The target is a bacterial DUF3788 family protein, or possibly one domain of it.

Target sequence: MPDGFHGSKEEWEKLEAPLVEIDELLQNFARENNMKLVKNYHNWPCRHLRWIKDIPKLIEIALEDKELMTFRVWICTFHDIEQKRFWKHATLKSNVSFPEIRDNLAEILADSKKMLESWSAKGLKFAGEINK

Starting antibody Fv, with heavy (HC) and light (LC) chains each numbered sequentially: VH: DVQLQESGPSLVKPSQTLSLTCSVTGDSITSDAWSWIRKFPGNRLEYMGYVDYDGDTFYNPSLKSRISITRDTSKNQYYLDLNSVTTEDTATYYCANIALVYWGQGTLVTVSA VL: DIVLTQSPATLSVTPGNSVSLSCRASQSVHWFLHWYQQKSHESPRLLIKYADERESGIPSRFRGRGRGTRFRLSINSVETEDFGMYFCQQSLELPLTFGGGTKLEIK

Backbone model:
Amino acid sequence: MPDGFHGSKEEWEKLEAPLVEIDELLQNFARENNMKLVKNYHNWPCRHLRWIKDIPKLIEIALEDKELMTFRVWICTFHDIEQKRFWKHATLKSNVSFPEIRDNLAEILADSKKMLESWSAKGLKFAGEINK
Amino acid sequence: DVQLQESGPSLVKPSQTLSLTCSVTGDSITSDAWSWIRKFPGNRLEYMGYVDYDGDTFYNPSLKSRISITRDTSKNQYYLDLNSVTTEDTATYYCANIALVYWGQGTLVTVSA
Amino acid sequence: DIVLTQSPATLSVTPGNSVSLSCRASQSVHWFLHWYQQKSHESPRLLIKYADERESGIPSRFRGRGRGTRFRLSINSVETEDFGMYFCQQSLELPLTFGGGTKLEIK
Repeated sequence: MPDGFHGSKEEWEKLEAPLVEIDELLQNFARENNMKLVKNYHNWPCRHLRWIKDIPKLIEIALEDKELMTFRVWICTFHDIEQKRFWKHATLKSNVSFPEIRDNLAEILADSKKMLESWSAKGLKFAGEINK
Repeated sequence: DVQLQESGPSLVKPSQTLSLTCSVTGDSITSDAWSWIRKFPGNRLEYMGYVDYDGDTFYNPSLKSRISITRDTSKNQYYLDLNSVTTEDTATYYCANIALVYWGQGTLVTVSA
Repeated sequence: DIVLTQSPATLSVTPGNSVSLSCRASQSVHWFLHWYQQKSHESPRLLIKYADERESGIPSRFRGRGRGTRFRLSINSVETEDFGMYFCQQSLELPLTFGGGTKLEIK
């Protein structure tokens, strides 16, 4: 349980349990693709696969609604050098059940990586470019 | 060490174009993206738009087609033009980089007959 | 547009006491939420970036927390130089948007 989580240890373990189920697969994918697996960023049940190709990139699989136990897949690339920031992001799945993520995990990760790596630093726009 | 300074008229008549200049020192204008923000009476802040290091722009849809942001890389300046102003455009106008870390001092522009 | 709603509109506090300011987003901004201070006749000053990271030179009595749609700025043991306006700002989507502000004033 991360420091700063609002709730009991039992509640945390329940909320994180689905993500724990796929951790070995995420670690294998991270190793195969030279990525770093980061867990529970900002004290919330989530997993990040992070790497650098031109600019920093991440894939997030996270709890979205703790009452419904739904999850999201979100991708982001950004660069923060000398207070100059550019980023692009997309929600690939929203409010889906965990089995939908688990049962399609390999495809989700491959598609996410492919989409992120198609985004070049030269063509990035600041904040919200995906909506264009 | 980056510094921004707004300049331009403090009084503009309704229906005219509000034109402001931001002079940037301590860095090249081509190395960042640059924004205009305004603060209305009553402390409401509105993000107006930016020009990026490629010269591409973003404009807040709330300003419709009234806004234009341009730059002159040889003078290290960028500009705001806001067309067809009304008294509701009275505000303090700020220039800033895209991360909103470096700000000019702000310039009050009053739109009044 | 992502609407940021700050509460309360005004906080009156005696120096030495602690306060907490609230910012709510109309949709998730993940961690792309920043806090600014603006004193009379000054430009906005970045205090906290990315929900909880203090900008260089910002005293440790300023702390940010939150994620998604709910964020707070805490000021522990308010000092006289802390009075002024406080704004949250999101940077996830264009247009960038600001909260309506909280005025921190002496009681």

Nothing here rests on binding measurements: every structure and every outcome is a prediction.

The first step is LC E93H in CDR-L3. Set against the starting design, our template, the variant is predicted to bind about equally well. Glu93 only grazes the target's His89, Ala127 and Gly128, and histidine just brushes His89. With so little contact either way, the swap seems to matter little.

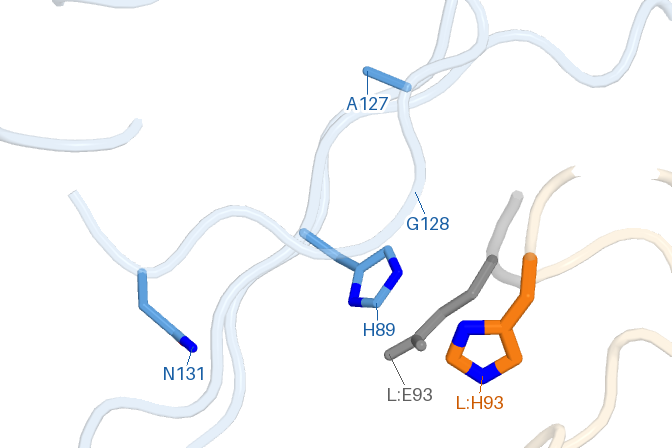
LC E93H near target His89, Ala127, Gly128 and Asn131, with the old side chain gray, the new one orange and target residues blue. Dashes in these pictures mark polar contacts in a single prediction; the text goes by what most predictions agree on, which may be fewer bonds.

Next, HC D27E in CDR-H1 does essentially nothing to predicted binding. Asp27 forms a salt bridge with target Lys84, while the longer glutamate finds no steady partner. Either the bridge is worth little, or new hydrogen bonds elsewhere, including LC Tyr50 to target Asp80, make up for it.

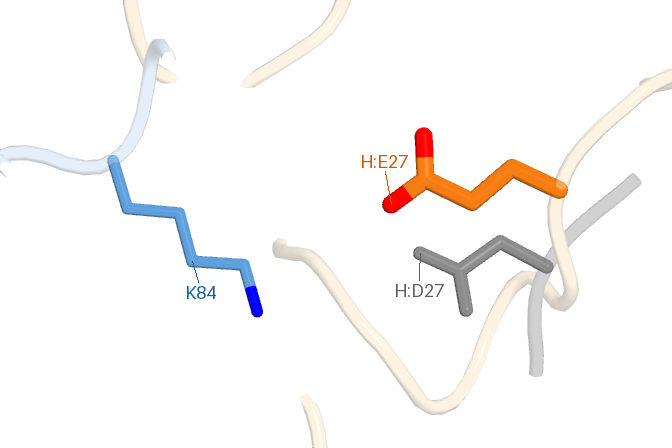
HC D27E beside target Lys84.

Together, HC I98M, LC H30M and LC L94M make the Fv a far poorer predicted binder. In the template, HC Ile98 and LC Leu94 rest against target Phe126, while LC His30 lies against Arg72 and Trp74 and hydrogen-bonds to the arginine. Flexible methionines may fit these spots less well, but the variant cannot be placed reliably and no single substitution can be blamed.

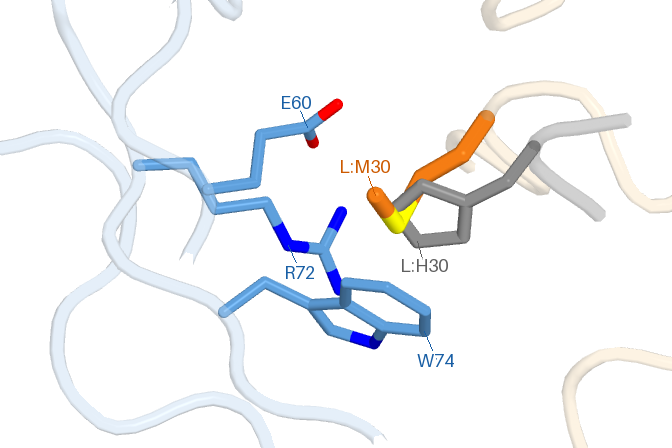
LC H30M with target Glu60, Arg72 and Trp74.

HC A99E in CDR-H3, against the template: a large predicted advantage to the variant, which becomes the new template. Alanine and glutamate both lie against target Arg85. The opposite charge may help, though no salt bridge appears, so the local contacts don't explain the gain. The whole pose shifts, however. LC Asp52 gains a hydrogen bond to target Asn43, LC Glu53 meets His42 and LC Arg65 meets His6, while LC Leu94 leaves Phe126.

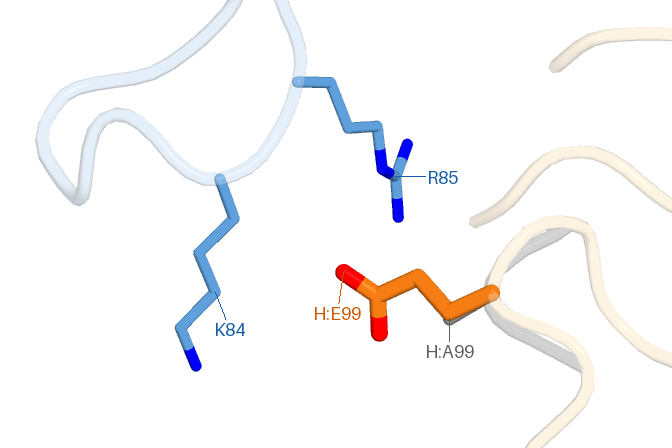
HC A99E near target Lys84 and Arg85, with the earlier binder laid onto the variant's pose.

LC Y50N in CDR-L2 leaves modelled binding about where it is. The pose moves, but tyrosine and asparagine both make a backbone hydrogen bond with target His42, which suggests the aromatic ring is dispensable.

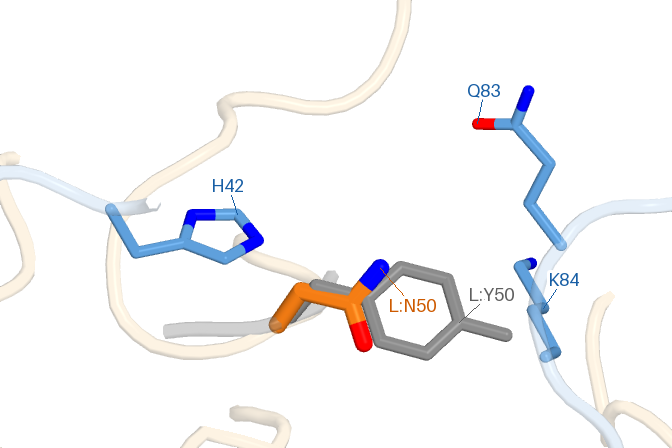
LC Y50N among target His42, Gln83 and Lys84.

With HC I98L, LC H30F and LC L94E, predicted affinity falls sharply. The original residues touch target Phe126, Trp74 and Ala127, respectively. The substitutions move a branch point, replace a polar ring with a greasy one and put charge at a nonpolar contact. Any could be costly, and there is no dependable pose to tell us which.

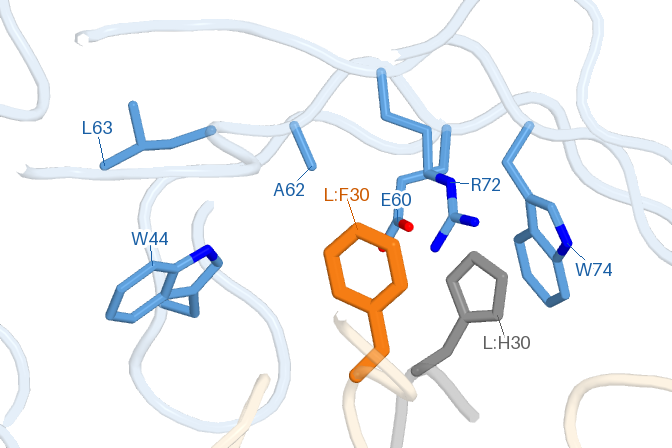
LC H30F with target Trp44, Glu60, Ala62, Leu63, Arg72 and Trp74.

The LC D52Q variant is predicted to be a much weaker binder than the template. Asp52, in CDR-L2, hydrogen-bonds to target His42 and Asn43. Glutamine still touches His42 but makes neither bond, and LC Glu53 loses its own contact with that histidine. The loop appears to favor a short, charged acceptor over a longer, neutral amide.

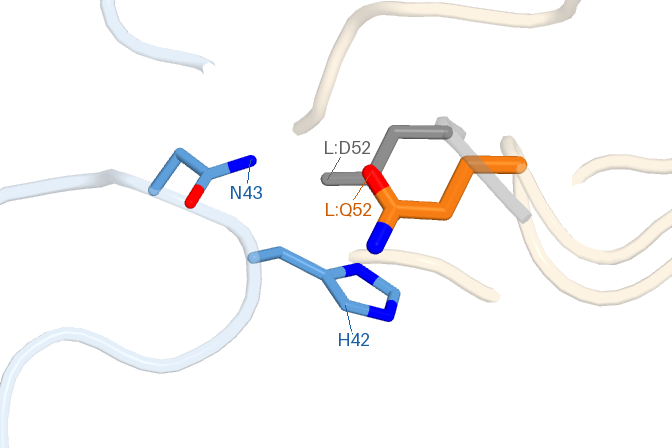
LC D52Q facing target His42 and Asn43.

Combining LC S28L, D52N and L92Y greatly reduces predicted binding. In the template, Ser28 skims target Arg72 and Leu92 leans on His89. Asparagine keeps the size of Asp52 but drops its charge, a plausible cost given the previous step. Still, the variant's placement is uncertain, and the other substitutions may share the blame.

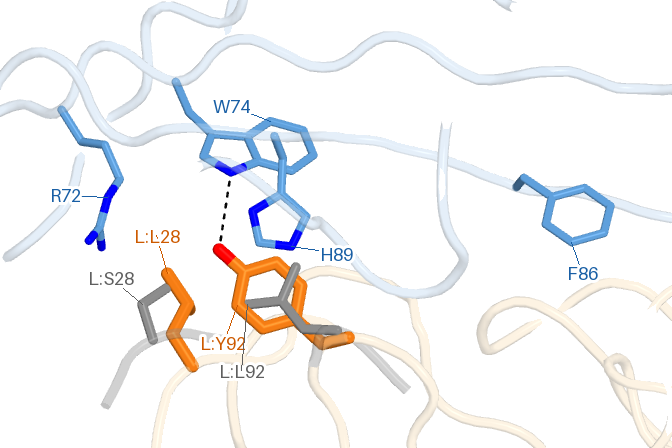
LC L92Y and S28L with target Arg72, Trp74, Phe86 and His89.

HC D32A, HC Y53L and LC D52F together yield a far poorer binder in the model, with a shifted pose. HC Asp32 has no steady contact to lose, and HC Tyr53 only brushes target His79. The likelier cause is LC Phe52, which sits against target His42 but cannot supply aspartate's hydrogen bonds.

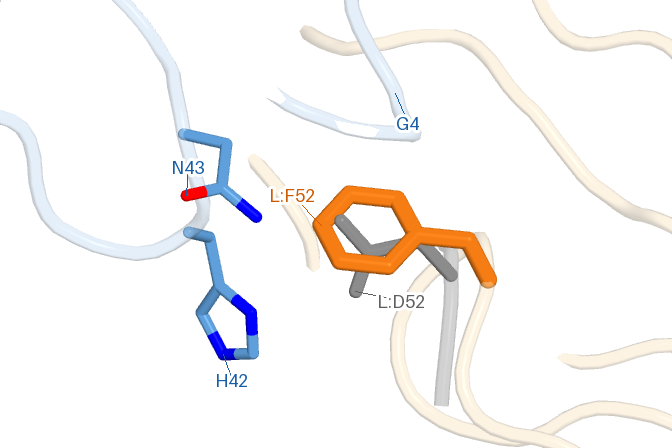
LC D52F near target Gly4, His42 and Asn43.

LC Y50E, L92F and L94I, against the template: a clear predicted advantage to the variant, and all three carry forward. The pose shifts. Glu50 keeps the backbone hydrogen bond with target His42, adds a side-chain bond to it and forms a salt bridge with Lys84. Phe92 extends leucine's His89 contact to Trp74 and Phe86, an aromatic patch well suited to a flat ring. Ile94 gives up Ala127 and only grazes Ile130. Glu50 and Phe92 look like the contributors, but neither is tested alone.

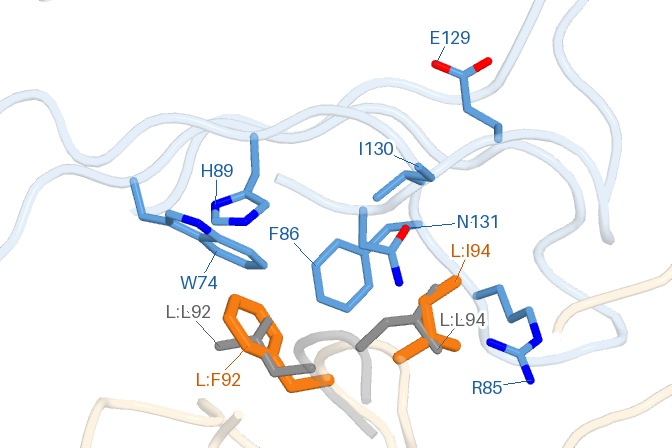
LC L92F and L94I with target Trp74, Arg85, Phe86, His89, Glu129, Ile130 and Asn131.

The set HC D56F, HC I98L and LC F92Y weakens predicted binding. HC Phe56 forfeits aspartate's salt bridge to target Lys125, and HC Leu98 trades Arg85 for Phe86 and Phe126. LC Tyr92 hydrogen-bonds to Trp74 and His89 and touches Trp87, but leaves Phe86. The new bonds apparently cannot cover the losses, though the effects are not separable.

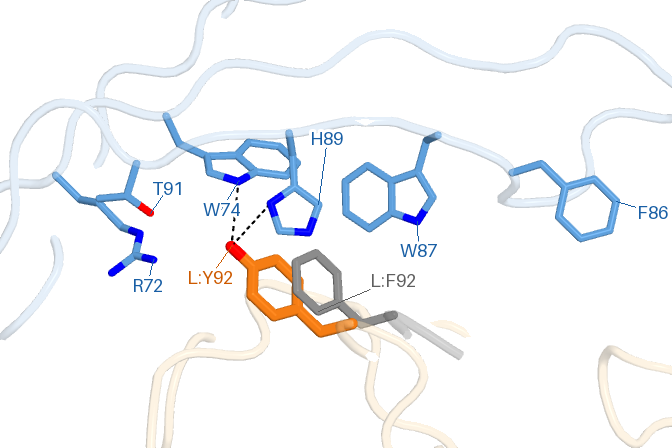
LC F92Y among target Arg72, Trp74, Phe86, Trp87, His89 and Thr91.

Predicted affinity is greatly diminished with HC A33W, LC H30I and LC E50T. The bulky HC Trp33 reaches target Lys125 and Phe126, which alanine does not, and the pose moves. LC Ile30 keeps Trp74 but loses Arg72, LC Thr50 retains only the backbone bond with His42, and LC Asp52 lets go of Asn43. The lost polar contacts may outweigh the added packing.

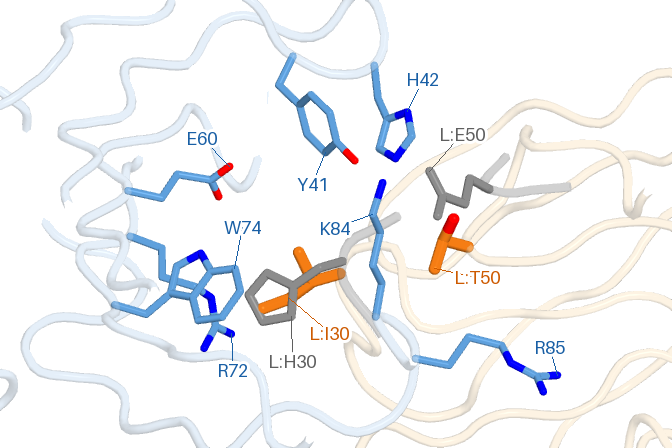
LC E50T and H30I with target Tyr41, His42, Glu60, Arg72, Trp74, Lys84 and Arg85.

A variant carrying HC E99A, LC H30F and LC E50Y is expected to bind far more weakly, and it has no trustworthy pose. It undoes two adopted substitutions, removing LC Glu50's link to target Lys84 as well as HC Glu99, which by now only skims Gln83. It also replaces LC His30 beside Arg72 and Trp74, so the cause stays ambiguous.

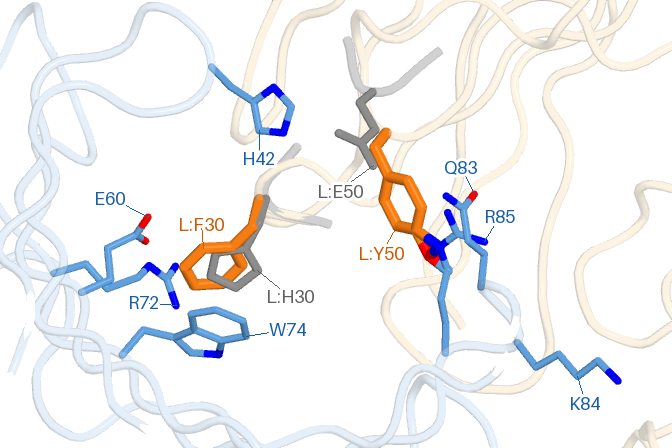
LC E50Y and H30F with target His42, Glu60, Arg72, Trp74, Gln83, Lys84 and Arg85.

LC E93R sharply reduces computed binding. Glu93 has no steady contact in this template, whereas arginine forms a salt bridge with target Glu129. But the pose shifts, and LC Phe32 and Phe92 both lose target Phe86, which HC Ala33 and Tyr53 take up. Histidine was tolerated here on an earlier template, so the trouble may be arginine's long reach drawing the Fv out of position.

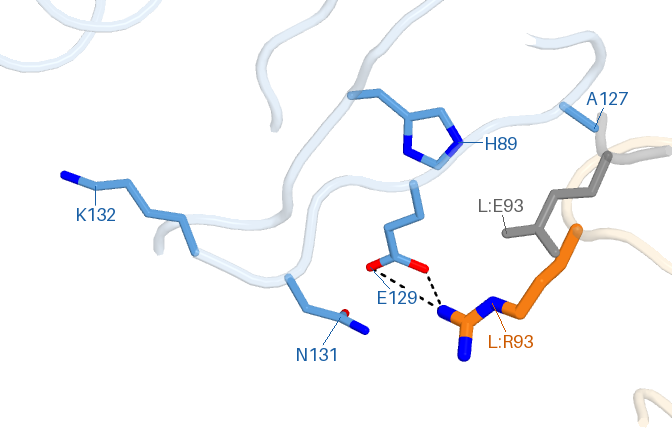
LC E93R near target His89, Ala127, Glu129, Asn131 and Lys132.

LC D52L makes the Fv a much poorer predicted binder. Leucine resembles aspartate in shape, but its side chain cannot hydrogen-bond to target His42 or Asn43. No reliable pose emerges, and shape alone seems insufficient.

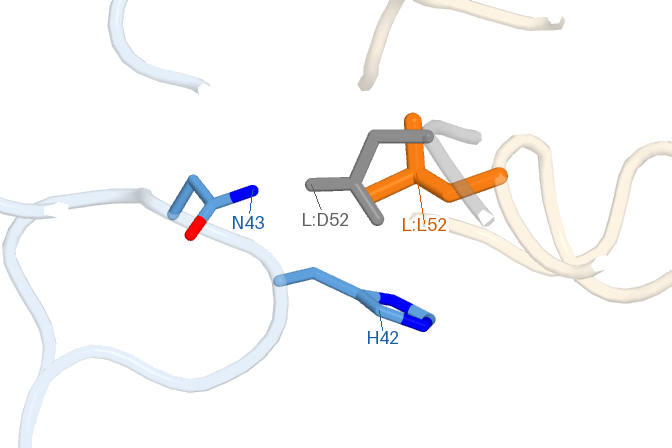
LC D52L beside target His42 and Asn43.

LC D52S, against the template: a large predicted advantage to the template. Serine can hydrogen-bond, but it is neutral and may be too short to span target His42 and Asn43 as aspartate does. That remains an inference, since the variant's position is uncertain.

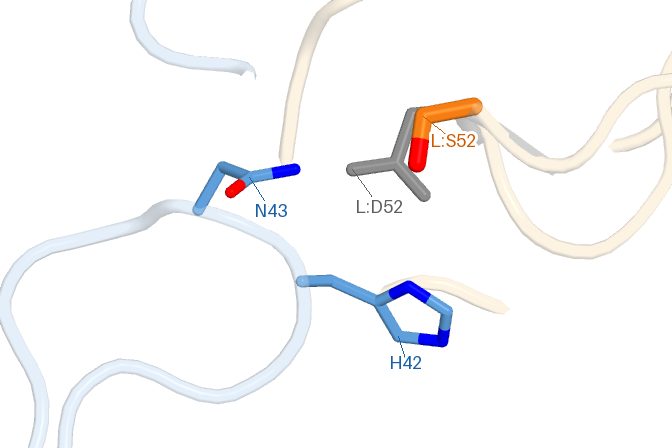
LC D52S near target His42 and Asn43, with the variant laid onto the template's pose.

The best design overall carries HC A99E with LC Y50E, L92F and L94I. It is predicted to bind far better than the start, through a confidently modelled interface.

Final sequence: VH: DVQLQESGPSLVKPSQTLSLTCSVTGDSITSDAWSWIRKFPGNRLEYMGYVDYDGDTFYNPSLKSRISITRDTSKNQYYLDLNSVTTEDTATYYCANIELVYWGQGTLVTVSA VL: DIVLTQSPATLSVTPGNSVSLSCRASQSVHWFLHWYQQKSHESPRLLIKEADERESGIPSRFRGRGRGTRFRLSINSVETEDFGMYFCQQSFEIPLTFGGGTKLEIK

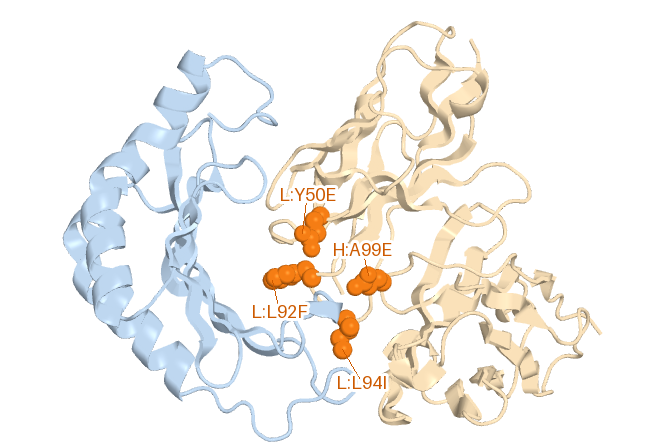
The final complex, with the target pale blue, the binder pale orange and side chains that differ from the start as orange spheres.

So what does this target want? The predictions favor acidic side chains facing its polar and basic loops. LC Asp52 at target His42 and Asn43 is the clearest case, since every variant replacing it fares far worse. LC Glu50 links His42 to Lys84, and HC Asp56 pairs with Lys125. HC Glu99 brings a large predicted gain despite little direct contact.

The models also favor rings against the target's aromatic surface: LC Phe92 on Trp74, Phe86 and His89, and LC His30 on Arg72 and Trp74, though both are changed only in combinations. LC Trp31, spanning target Tyr41, His42, His48, Leu58 and Trp74, looks central but is never varied. Neither is LC Phe32 on Phe86, or HC Tyr50 on Phe126.

The predictions argue against neutral residues at LC 52 and arginine at LC 93, and they suggest caution in replacing LC His30 or HC Ile98. Above all, they discourage adding a new contact at the expense of the His42 loop or the aromatic patch.